A phenylalanine juts from a helix of our target, a DUF1491 family protein from Hyphomicrobiales. Beside it runs a strand bearing methionine, alanine and valine, with glutamates and arginines nearby. An 89-residue minibinder faces this surface with its helices 2 and 5.

Target sequence: MRLKAGIFVSALTRRVFGDGGMAVVEKHGSEEAGAIFVRIRHRDGTESLAAPAPQTAFDIDHPDGRLFELRRSRVPESEISEILAREVRFDLDIWVVEIETDSPETYLDFSEN

Starting binder: SKGLAKKFVVAVGKALNAPEEEYQSLYERFLTLLLSVLEDFLPEEEFKKFGGDGEKAFAFLKEQVKKKETYRRMLRFLVFVVFRPYINQ

In silico complex, binder last:
Amino acid sequence: MRLKAGIFVSALTRRVFGDGGMAVVEKHGSEEAGAIFVRIRHRDGTESLAAPAPQTAFDIDHPDGRLFELRRSRVPESEISEILAREVRFDLDIWVVEIETDSPETYLDFSEN
Amino acid sequence: SKGLAKKFVVAVGKALNAPEEEYQSLYERFLTLLLSVLEDFLPEEEFKKFGGDGEKAFAFLKEQVKKKETYRRMLRFLVFVVFRPYINQ
């Protein structure tokens, strides 16, 4: 069973702060099951977007964790903003979390393709 | 301490040429995100002292910015997140 979404987000922000980075929950979602989108701000001012990875095969190998995919990597912030606005319009239960890092793999588990 | 955060947000909005009609929503978003960041950053007992009052939280942040770089970075981060549409133009 995966961590509830709110608990996952709280742990994520605390780890980022513990490393001296900055994090914020830009939009709260459903505490139990909201999908989690992570907006990643890099030092050069570009941004990346970690979105939930497709669940079927990956969840079998990681029953307690959440897998992400980089839907965009190191692009202008406006591209990330447009995607997030669309996701929020279609699902009000999603979480939007922003973290500052150049190494998102430190905090998130990414699916390998 | 009442109104300090609002005055700050208005001043930033003016400096970045944000439309005046957006100032109230920017202020409300700033307080919401400020409380969220401090809830995650501070020990629970320290956070509870604000009683959910974003103006009290801002007064605390303003004093800490004078003393500690971490809080200066936190304020800059919050300003960037809240005013993102007006900074990158």
């Amino acid at each position: 069973m995966r961590l509830k979404a709110g608990i996952f987000v709280s742990a994520l922000t605390r780890r980022v702060f513990g490393d001296g980075g900055m994090a914020v929950v830009e939009k709260h979602g459903s505490e139990e099951a909201g999908a989690i989108f992570v907006r990643i701000r890099h030092r050069d001012g570009t941004e990346s977007l970690a979105a939930p990875a497709p669940q079927t095969a990956f969840d079998i190998d990681h029953p307690d964790g959440r897998l992400f995919e980089l839907r965009r990597s190191r692009v202008p912030e406006s591209e990330i903003s447009e995607i997030l606005a669309r996701e929020v319009r279609f699902d009000l239960d999603i979480w939007v979390v922003e973290i500052e890092t150049d190494s998102p793999e430190t905090y998130l588990d990414f699916s390998e393709n | 301490s009442k109104g300090l955060a609002k005055k700050f947000v208005v001043a930033v909005g003016k400096a970045l040429n944000a439309p005046e009609e957006e100032y109230q929503s920017l202020y409300e978003r700033f307080l919401t995100l400020l409380l969220s960041v401090l809830e995650d950053f501070l020990p629970e007992e320290e956070f509870k002292k604000f009683g959910g009052d974003g103006e009290k939280a801002f007064a605390f942040l303003k004093e800490q910015v004078k003393k500690k770089e971490t809080y200066r970075r936190m304020l800059r981060f919050l300003v960037f997140v809240v005013f993102r549409p007006y900074i990158n133009q």

Every structure and verdict here is a computational model's view of the interface, with nothing measured at the bench. Each variant makes one change to the current lead, initially the starting binder, and only improvements are carried forward.

## Variant 1: Leu33Asp

Leu33, on binder helix 2, rests against the target's Val24. Does Leu33Asp make this a weaker binder?

Prediction: Yes, a much weaker one. The aspartate still reaches Val24, but binder Val81 loses touch with target Glu26. A charge is probably costly against this nonpolar spot.

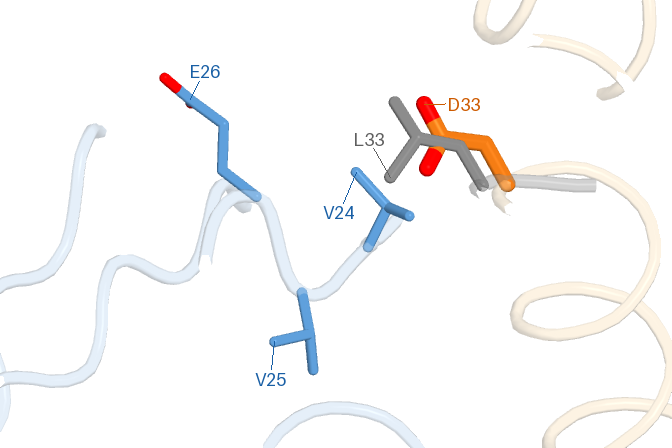
Leu33Asp, with the old side chain in gray, the new in orange, and target Val24, Val25 and Glu26 in blue. Throughout, dashed lines are the polar contacts of just the one model drawn; the text counts only contacts that most of the models share.

## Variant 2: Arg84Met

On helix 5, Arg84 forms salt bridges with target Glu26, Glu47 and Glu98, while touching the target's Glu77 and like-charged Arg39. If we make Arg84Met, does binding suffer?

Prediction: Yes, severely. The variant cannot be placed with confidence, so its contacts are unknown. Presumably a neutral side chain cannot replace a positive charge among so many carboxylates.

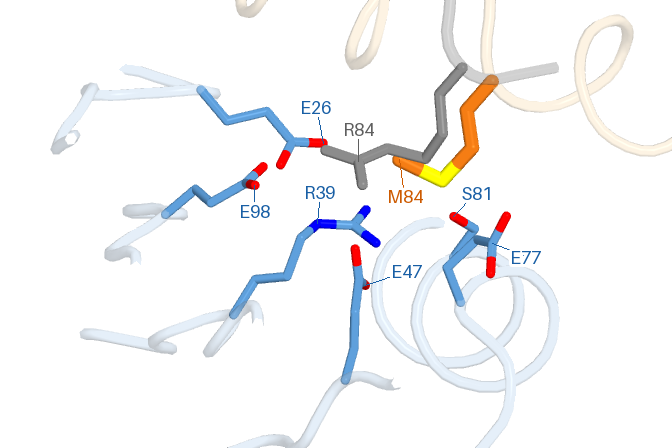
Arg84Met amid target Glu26, Arg39, Glu47, Glu77 and Glu98.

## Variant 3: Ser36Ala

Ser36, on helix 2, only grazes target Val25 and His28. Does Ser36Ala give a better or a worse binder?

Prediction: A far worse binder. Alanine just brushes target Val24. Such faint contacts do not explain so large an effect, though losing a polar group may matter.

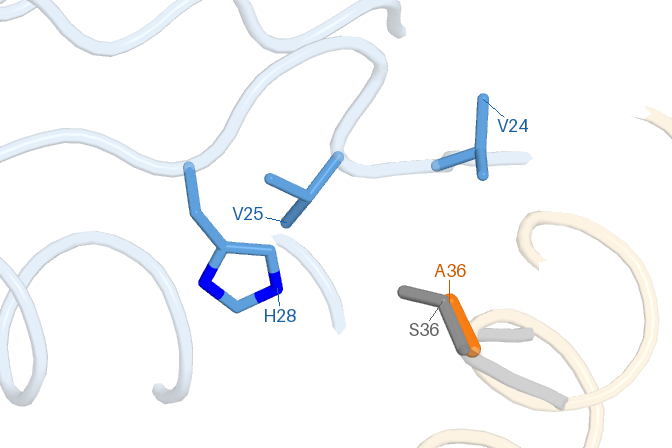
Ser36Ala near target Val24, Val25 and His28.

## Variant 4: Phe77Tyr

From helix 5, Phe77 lies across target Met22, Ala23, Val24, Glu98 and Glu100. Tighter or looser binding after Phe77Tyr?

Prediction: Much looser. Tyrosine keeps the nonpolar neighbors and hydrogen-bonds to Glu98, but no longer touches Glu100. The new bond may not repay the cost of fitting a hydroxyl in and stripping away its water.

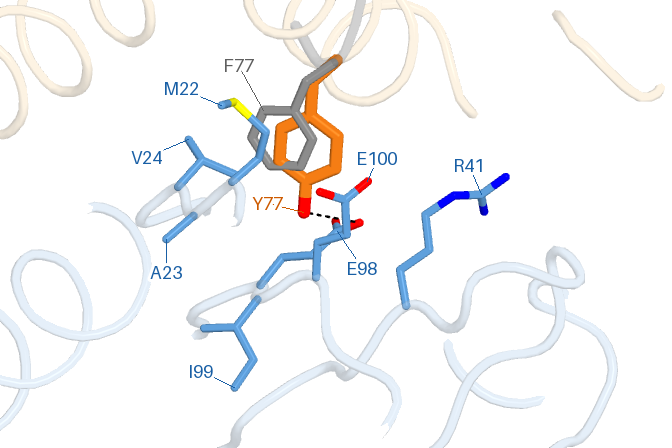
Phe77Tyr with target Met22, Ala23, Val24, Glu98 and Glu100.

## Variant 5: Leu33Tyr

Return to binder Leu33 and its contact with target Val24. Might Leu33Tyr weaken the binder?

Prediction: Not weaker, just about equivalent, so leucine stays. Tyrosine lies against target Val24 and Glu26 and hydrogen-bonds to the latter's backbone. Its ring seems to supply the nonpolar surface that leucine offers and aspartate lacks.

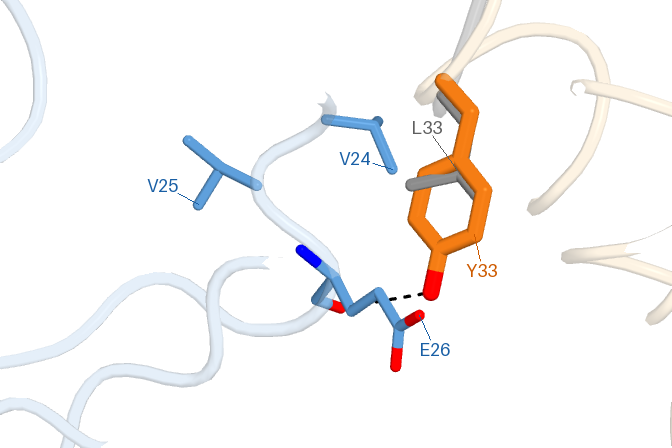
Leu33Tyr beside target Val24, Val25 and Glu26.

## Variant 6: Arg29Asn

Arg29, on helix 2, makes only glancing contact with target Glu26. Would binding suffer with Arg29Asn?

Prediction: Yes, greatly. No reliable arrangement of the complex emerges. A long, positive side chain may help by attracting Glu26, but the slim contact leaves that a guess.

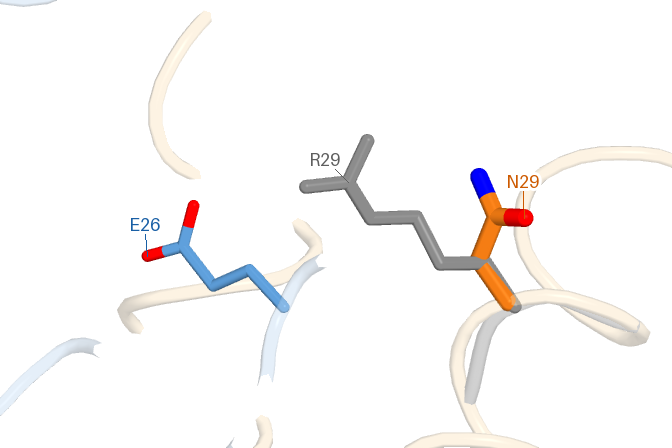
Arg29Asn near target Glu26, with the variant overlaid on the earlier design's pose.

## Variant 7: Phe77Leu

The ring of binder Phe77 covers target Met22 through Val24 and reaches Glu98 and Glu100. Is the binder better or worse with Phe77Leu?

Prediction: Much worse. Leucine keeps the nonpolar contacts but reaches neither glutamate. Despite new polar links elsewhere, binder Val37 parts from target Phe17, and binder Val81 from target Val24. Hydrophobicity alone appears insufficient without the ring's breadth.

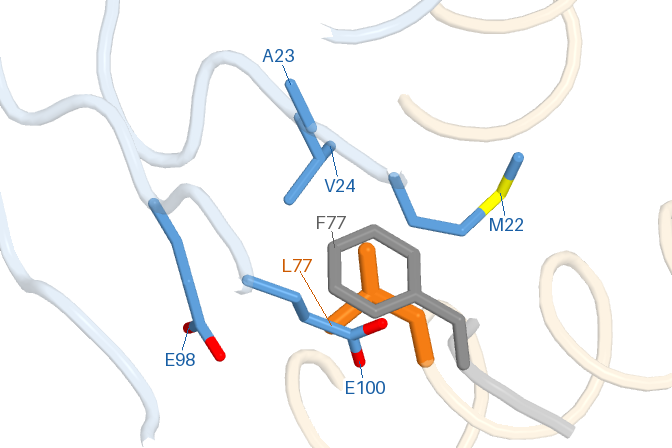
Phe77Leu with target Met22, Ala23, Val24, Glu98 and Glu100.

## Variant 8: Val37Ala

Val37, on helix 2, touches both Phe17 and Val24 of the target. Tighter or looser after Val37Ala?

Prediction: Tighter, and this becomes the current lead. Alanine merely skims target Phe17, Ala23 and Val24. However, binder Asp40 gains contact with target Thr13 and a salt bridge to Arg14, and binder Met74 now meets Phe17. A smaller side chain plausibly lets its neighbors settle closer.

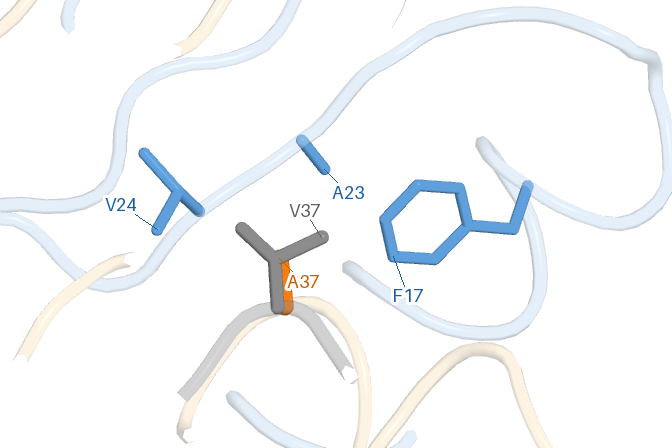
Val37Ala facing target Phe17, Ala23 and Val24.

## Variant 9: Phe80Arg

Phe80, on helix 5, leans on the target's Arg41. Would you expect Phe80Arg to make a weaker binder?

Prediction: Stronger, in fact, and the change joins Val37Ala in the current lead. Arginine still lies against Arg41, despite their like charges, and forms salt bridges with target Glu98 and Glu100. Binder Arg84 gives up its bridge to target Glu47. A polar tip probably suits this charged neighborhood better than a bare ring.

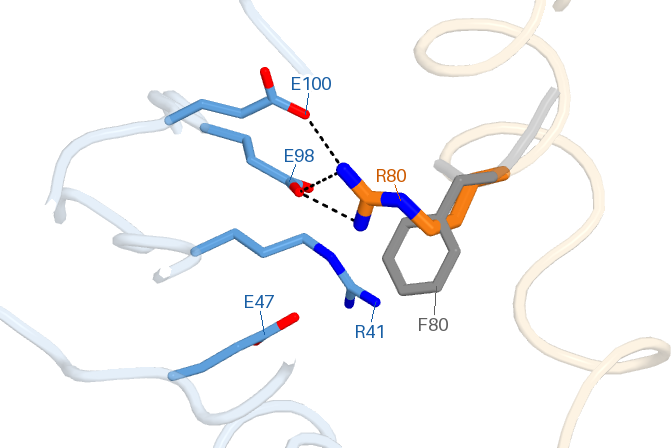
Phe80Arg among target Arg41, Glu47, Glu98 and Glu100.

## Variant 10: Leu78Arg

In the current lead, Leu78 of helix 5 sits against target Val24. If we make Leu78Arg, does binding suffer?

Prediction: Yes, badly. Arginine hydrogen-bonds to the backbone of target Ala23, but the Val24 contact goes, and binder Met74 leaves target Phe17 and Met22. A bulky charged group likely disrupts this hydrophobic cluster.

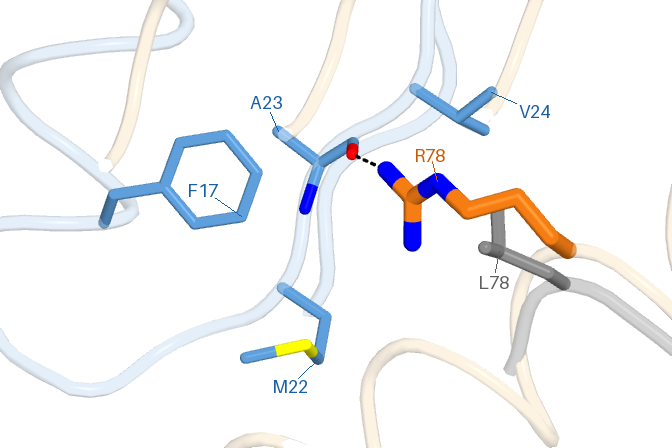
Leu78Arg with target Phe17, Met22, Ala23 and Val24.

## Variant 11: Phe41Val

The binder's Phe41, on helix 2, meets the target's Phe17. Does Phe41Val turn this into a better or a worse binder?

Prediction: A worse binder. Valine still touches Phe17, and binder Ala37 now rests there too, but binder Leu78 loses target Val24 and binder Arg29 loses a salt bridge to target Glu26. Valine may cover the target's ring less well than another aromatic does.

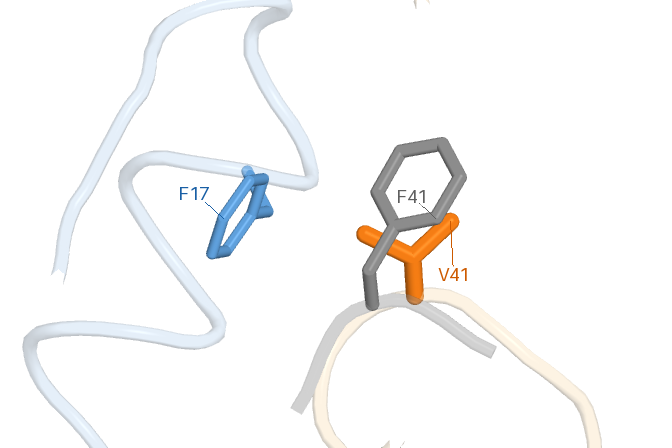
Phe41Val next to target Phe17.

## Variant 12: Val81Asn

Val81, on helix 5, contacts target Val24 and Glu26. Is binding tighter or looser after Val81Asn?

Prediction: Looser. Asparagine keeps both contacts and hydrogen-bonds to target Glu26 and Glu98, while surrounding salt bridges reshuffle and binder Met74 loses target Met22. The added bonds probably fail to offset placing a polar amide against Val24.

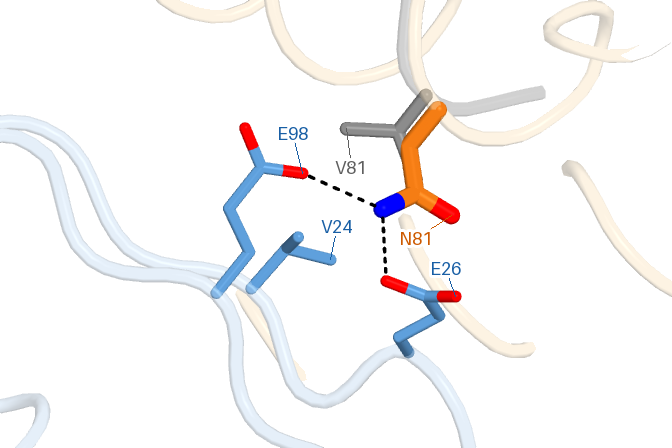
Val81Asn beside target Val24, Glu26 and Glu98.

## Variant 13: Phe77Tyr

With Val37Ala + Phe80Arg in place, binder Phe77 still spans target Met22, Ala23, Val24, Glu98 and Glu100. Does Phe77Tyr weaken this version of the binder?

Prediction: Yes, it is weaker. Tyrosine again hydrogen-bonds to Glu98, this time losing Ala23, and binder Arg80 loses its bridge to Glu100. Both backgrounds suggest that the hydroxyl fits poorly.

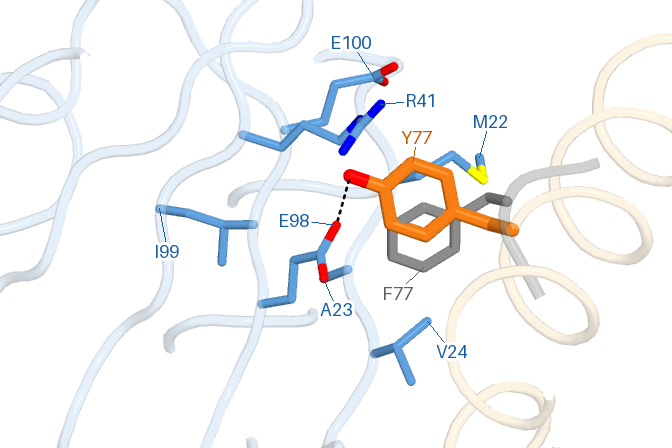
Phe77Tyr among target Met22, Ala23, Val24, Arg41, Glu98 and Glu100.

## Variant 14: Ser36Asn

Binder Ser36 remains just within reach of target Val25 and His28. Would binding suffer with Ser36Asn?

Prediction: No, it actually improves, and the current lead takes on this change. Asparagine hydrogen-bonds to the backbone of Val25. Binder Leu33 and Ala37 gain contact with target Glu26 and Val24 respectively, though binder Arg80 loses its bridge to target Glu98. The longer polar side chain seems to reach a backbone partner that serine misses and alanine cannot bond to.

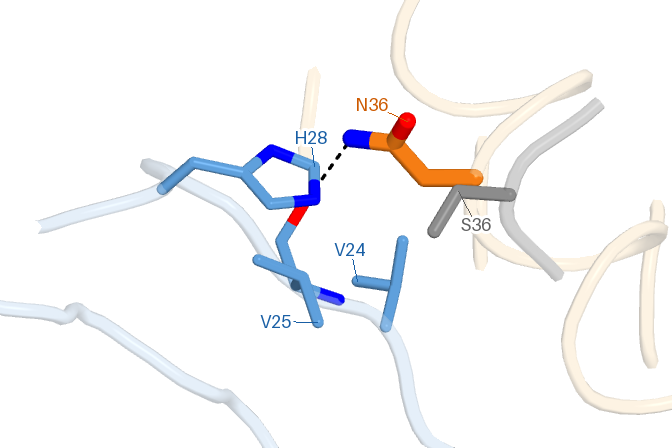
Ser36Asn near target Val24, Val25 and His28.

## Variant 15: Leu33Asp

Binder Leu33 now lies against both Val24 and Glu26 of the target. Better or worse with Leu33Asp in this setting?

Prediction: Far worse. Aspartate keeps only Val24, binder Asn36 loses its bond to target Val25, and binder Arg29 loses its salt bridge to Glu26. Repulsion from that glutamate may add to the cost of burying a charge.

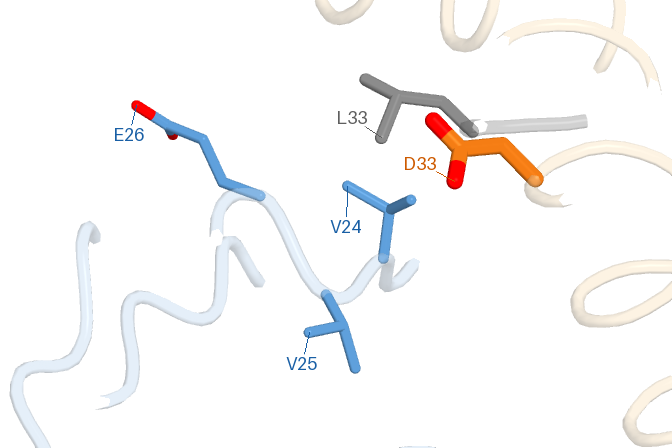
Leu33Asp alongside target Val24, Val25 and Glu26.

## Variant 16: Phe77His

Consider binder Phe77, still seated on target Met22, Ala23 and Val24 beside Glu98 and Glu100. Tighter or looser after Phe77His?

Prediction: Much looser. Histidine hydrogen-bonds to both glutamates and keeps Met22, but lets go of Ala23 and Val24. Taken with tyrosine and leucine, this suggests a site suited to a broad, wholly nonpolar ring.

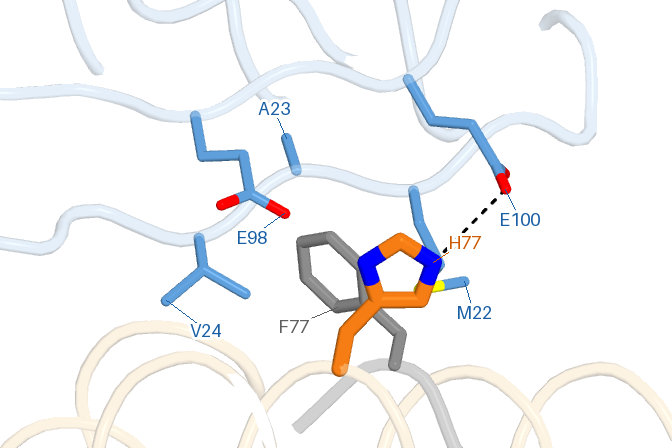
Phe77His with target Met22, Ala23, Val24, Glu98 and Glu100.

## Variant 17: Arg80Tyr

In the current lead, binder Arg80 rests against the like-charged target Arg41, without its earlier salt bridges. Might Arg80Tyr make a weaker binder?

Prediction: No, a roughly equivalent one, and arginine stays. Tyrosine keeps the Arg41 contact and hydrogen-bonds to target Glu47, while binder Arg84 loses a bridge to target Glu77. A long side chain with a polar tip appears sufficient, charged or not.

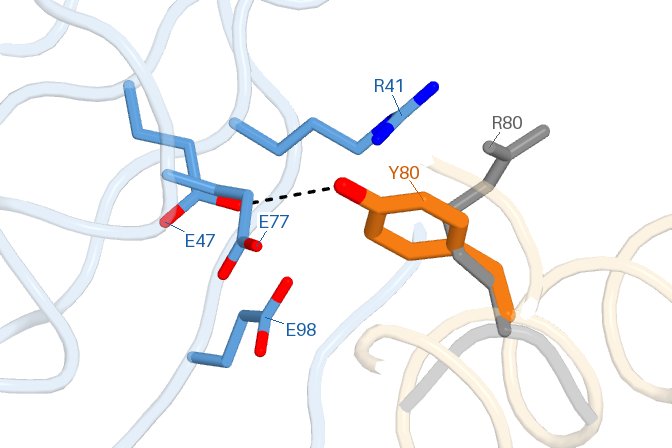
Arg80Tyr among target Arg41, Glu47, Glu77 and Glu98.

## Variant 18: Asp40Leu

Asp40, on helix 2, touches target Thr13 and Phe17, hydrogen-bonds to Thr13, and holds target Arg14 through a salt bridge and a backbone hydrogen bond. If we make Asp40Leu, does binding suffer?

Prediction: Yes, heavily. Leucine only rests against Thr13, and binder Glu39 loses its own backbone bond to Arg14. The carboxylate likely anchors this part of the binder to the target's helix in a way that a hydrocarbon cannot.

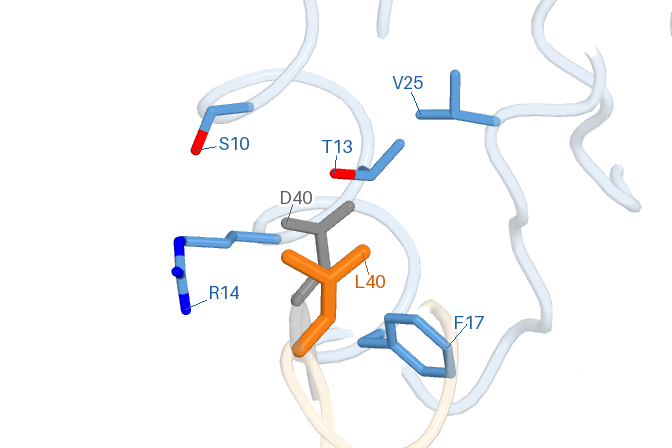
Asp40Leu near target Ser10, Thr13, Arg14 and Phe17.

## What this target wants

The best design carries Ser36Asn + Val37Ala + Phe80Arg. It is predicted to bind far better than the start, with a confidently modelled interface.

Final binder: SKGLAKKFVVAVGKALNAPEEEYQSLYERFLTLLLNALEDFLPEEEFKKFGGDGEKAFAFLKEQVKKKETYRRMLRFLVRVVFRPYINQ

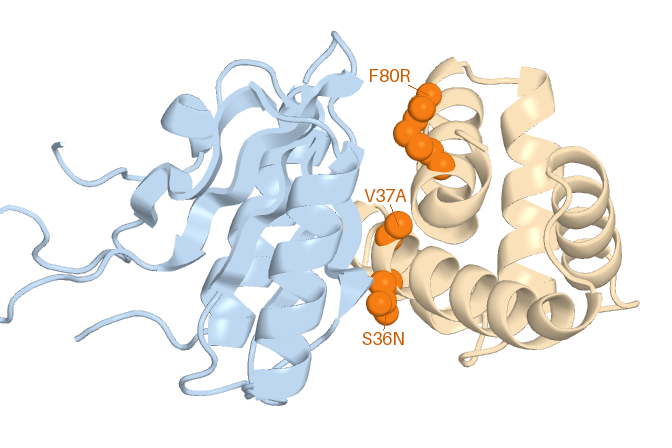
The whole final complex, with the target in pale blue, the binder in pale orange, and the side chains of Ser36Asn + Val37Ala + Phe80Arg as orange spheres.

The predictions favor a nonpolar center over the target's Phe17, Met22, Ala23 and Val24. On the binder, that means phenylalanine at 77, where tyrosine, leucine and histidine all fall short, supported by phenylalanine at 41, leucine at 78, valine at 81, and leucine or tyrosine at 33. Position 37 does better with a small alanine, which apparently leaves its neighbors room to close in.

Around that center, they favor well-placed polar groups. Binder Asp40 pairs with target Thr13 and Arg14, and binder Asn36 with the backbone of target Val25. Binder Arg84 faces the target's glutamate cluster, and binder Arg29 meets target Glu26. Binder position 80 suits a long, polar-tipped side chain, either arginine or tyrosine.

The predictions argue against charges at binder positions 33 and 78, polar groups at 77 and 81, alanine at 36, and removing the charges at 29, 40 and 84. They also counsel caution about new hydrogen bonds: these accompany a gain or a tie at positions 33, 36 and 80, but at 77, 78 and 81 they never make up for the nonpolar side chain that is replaced.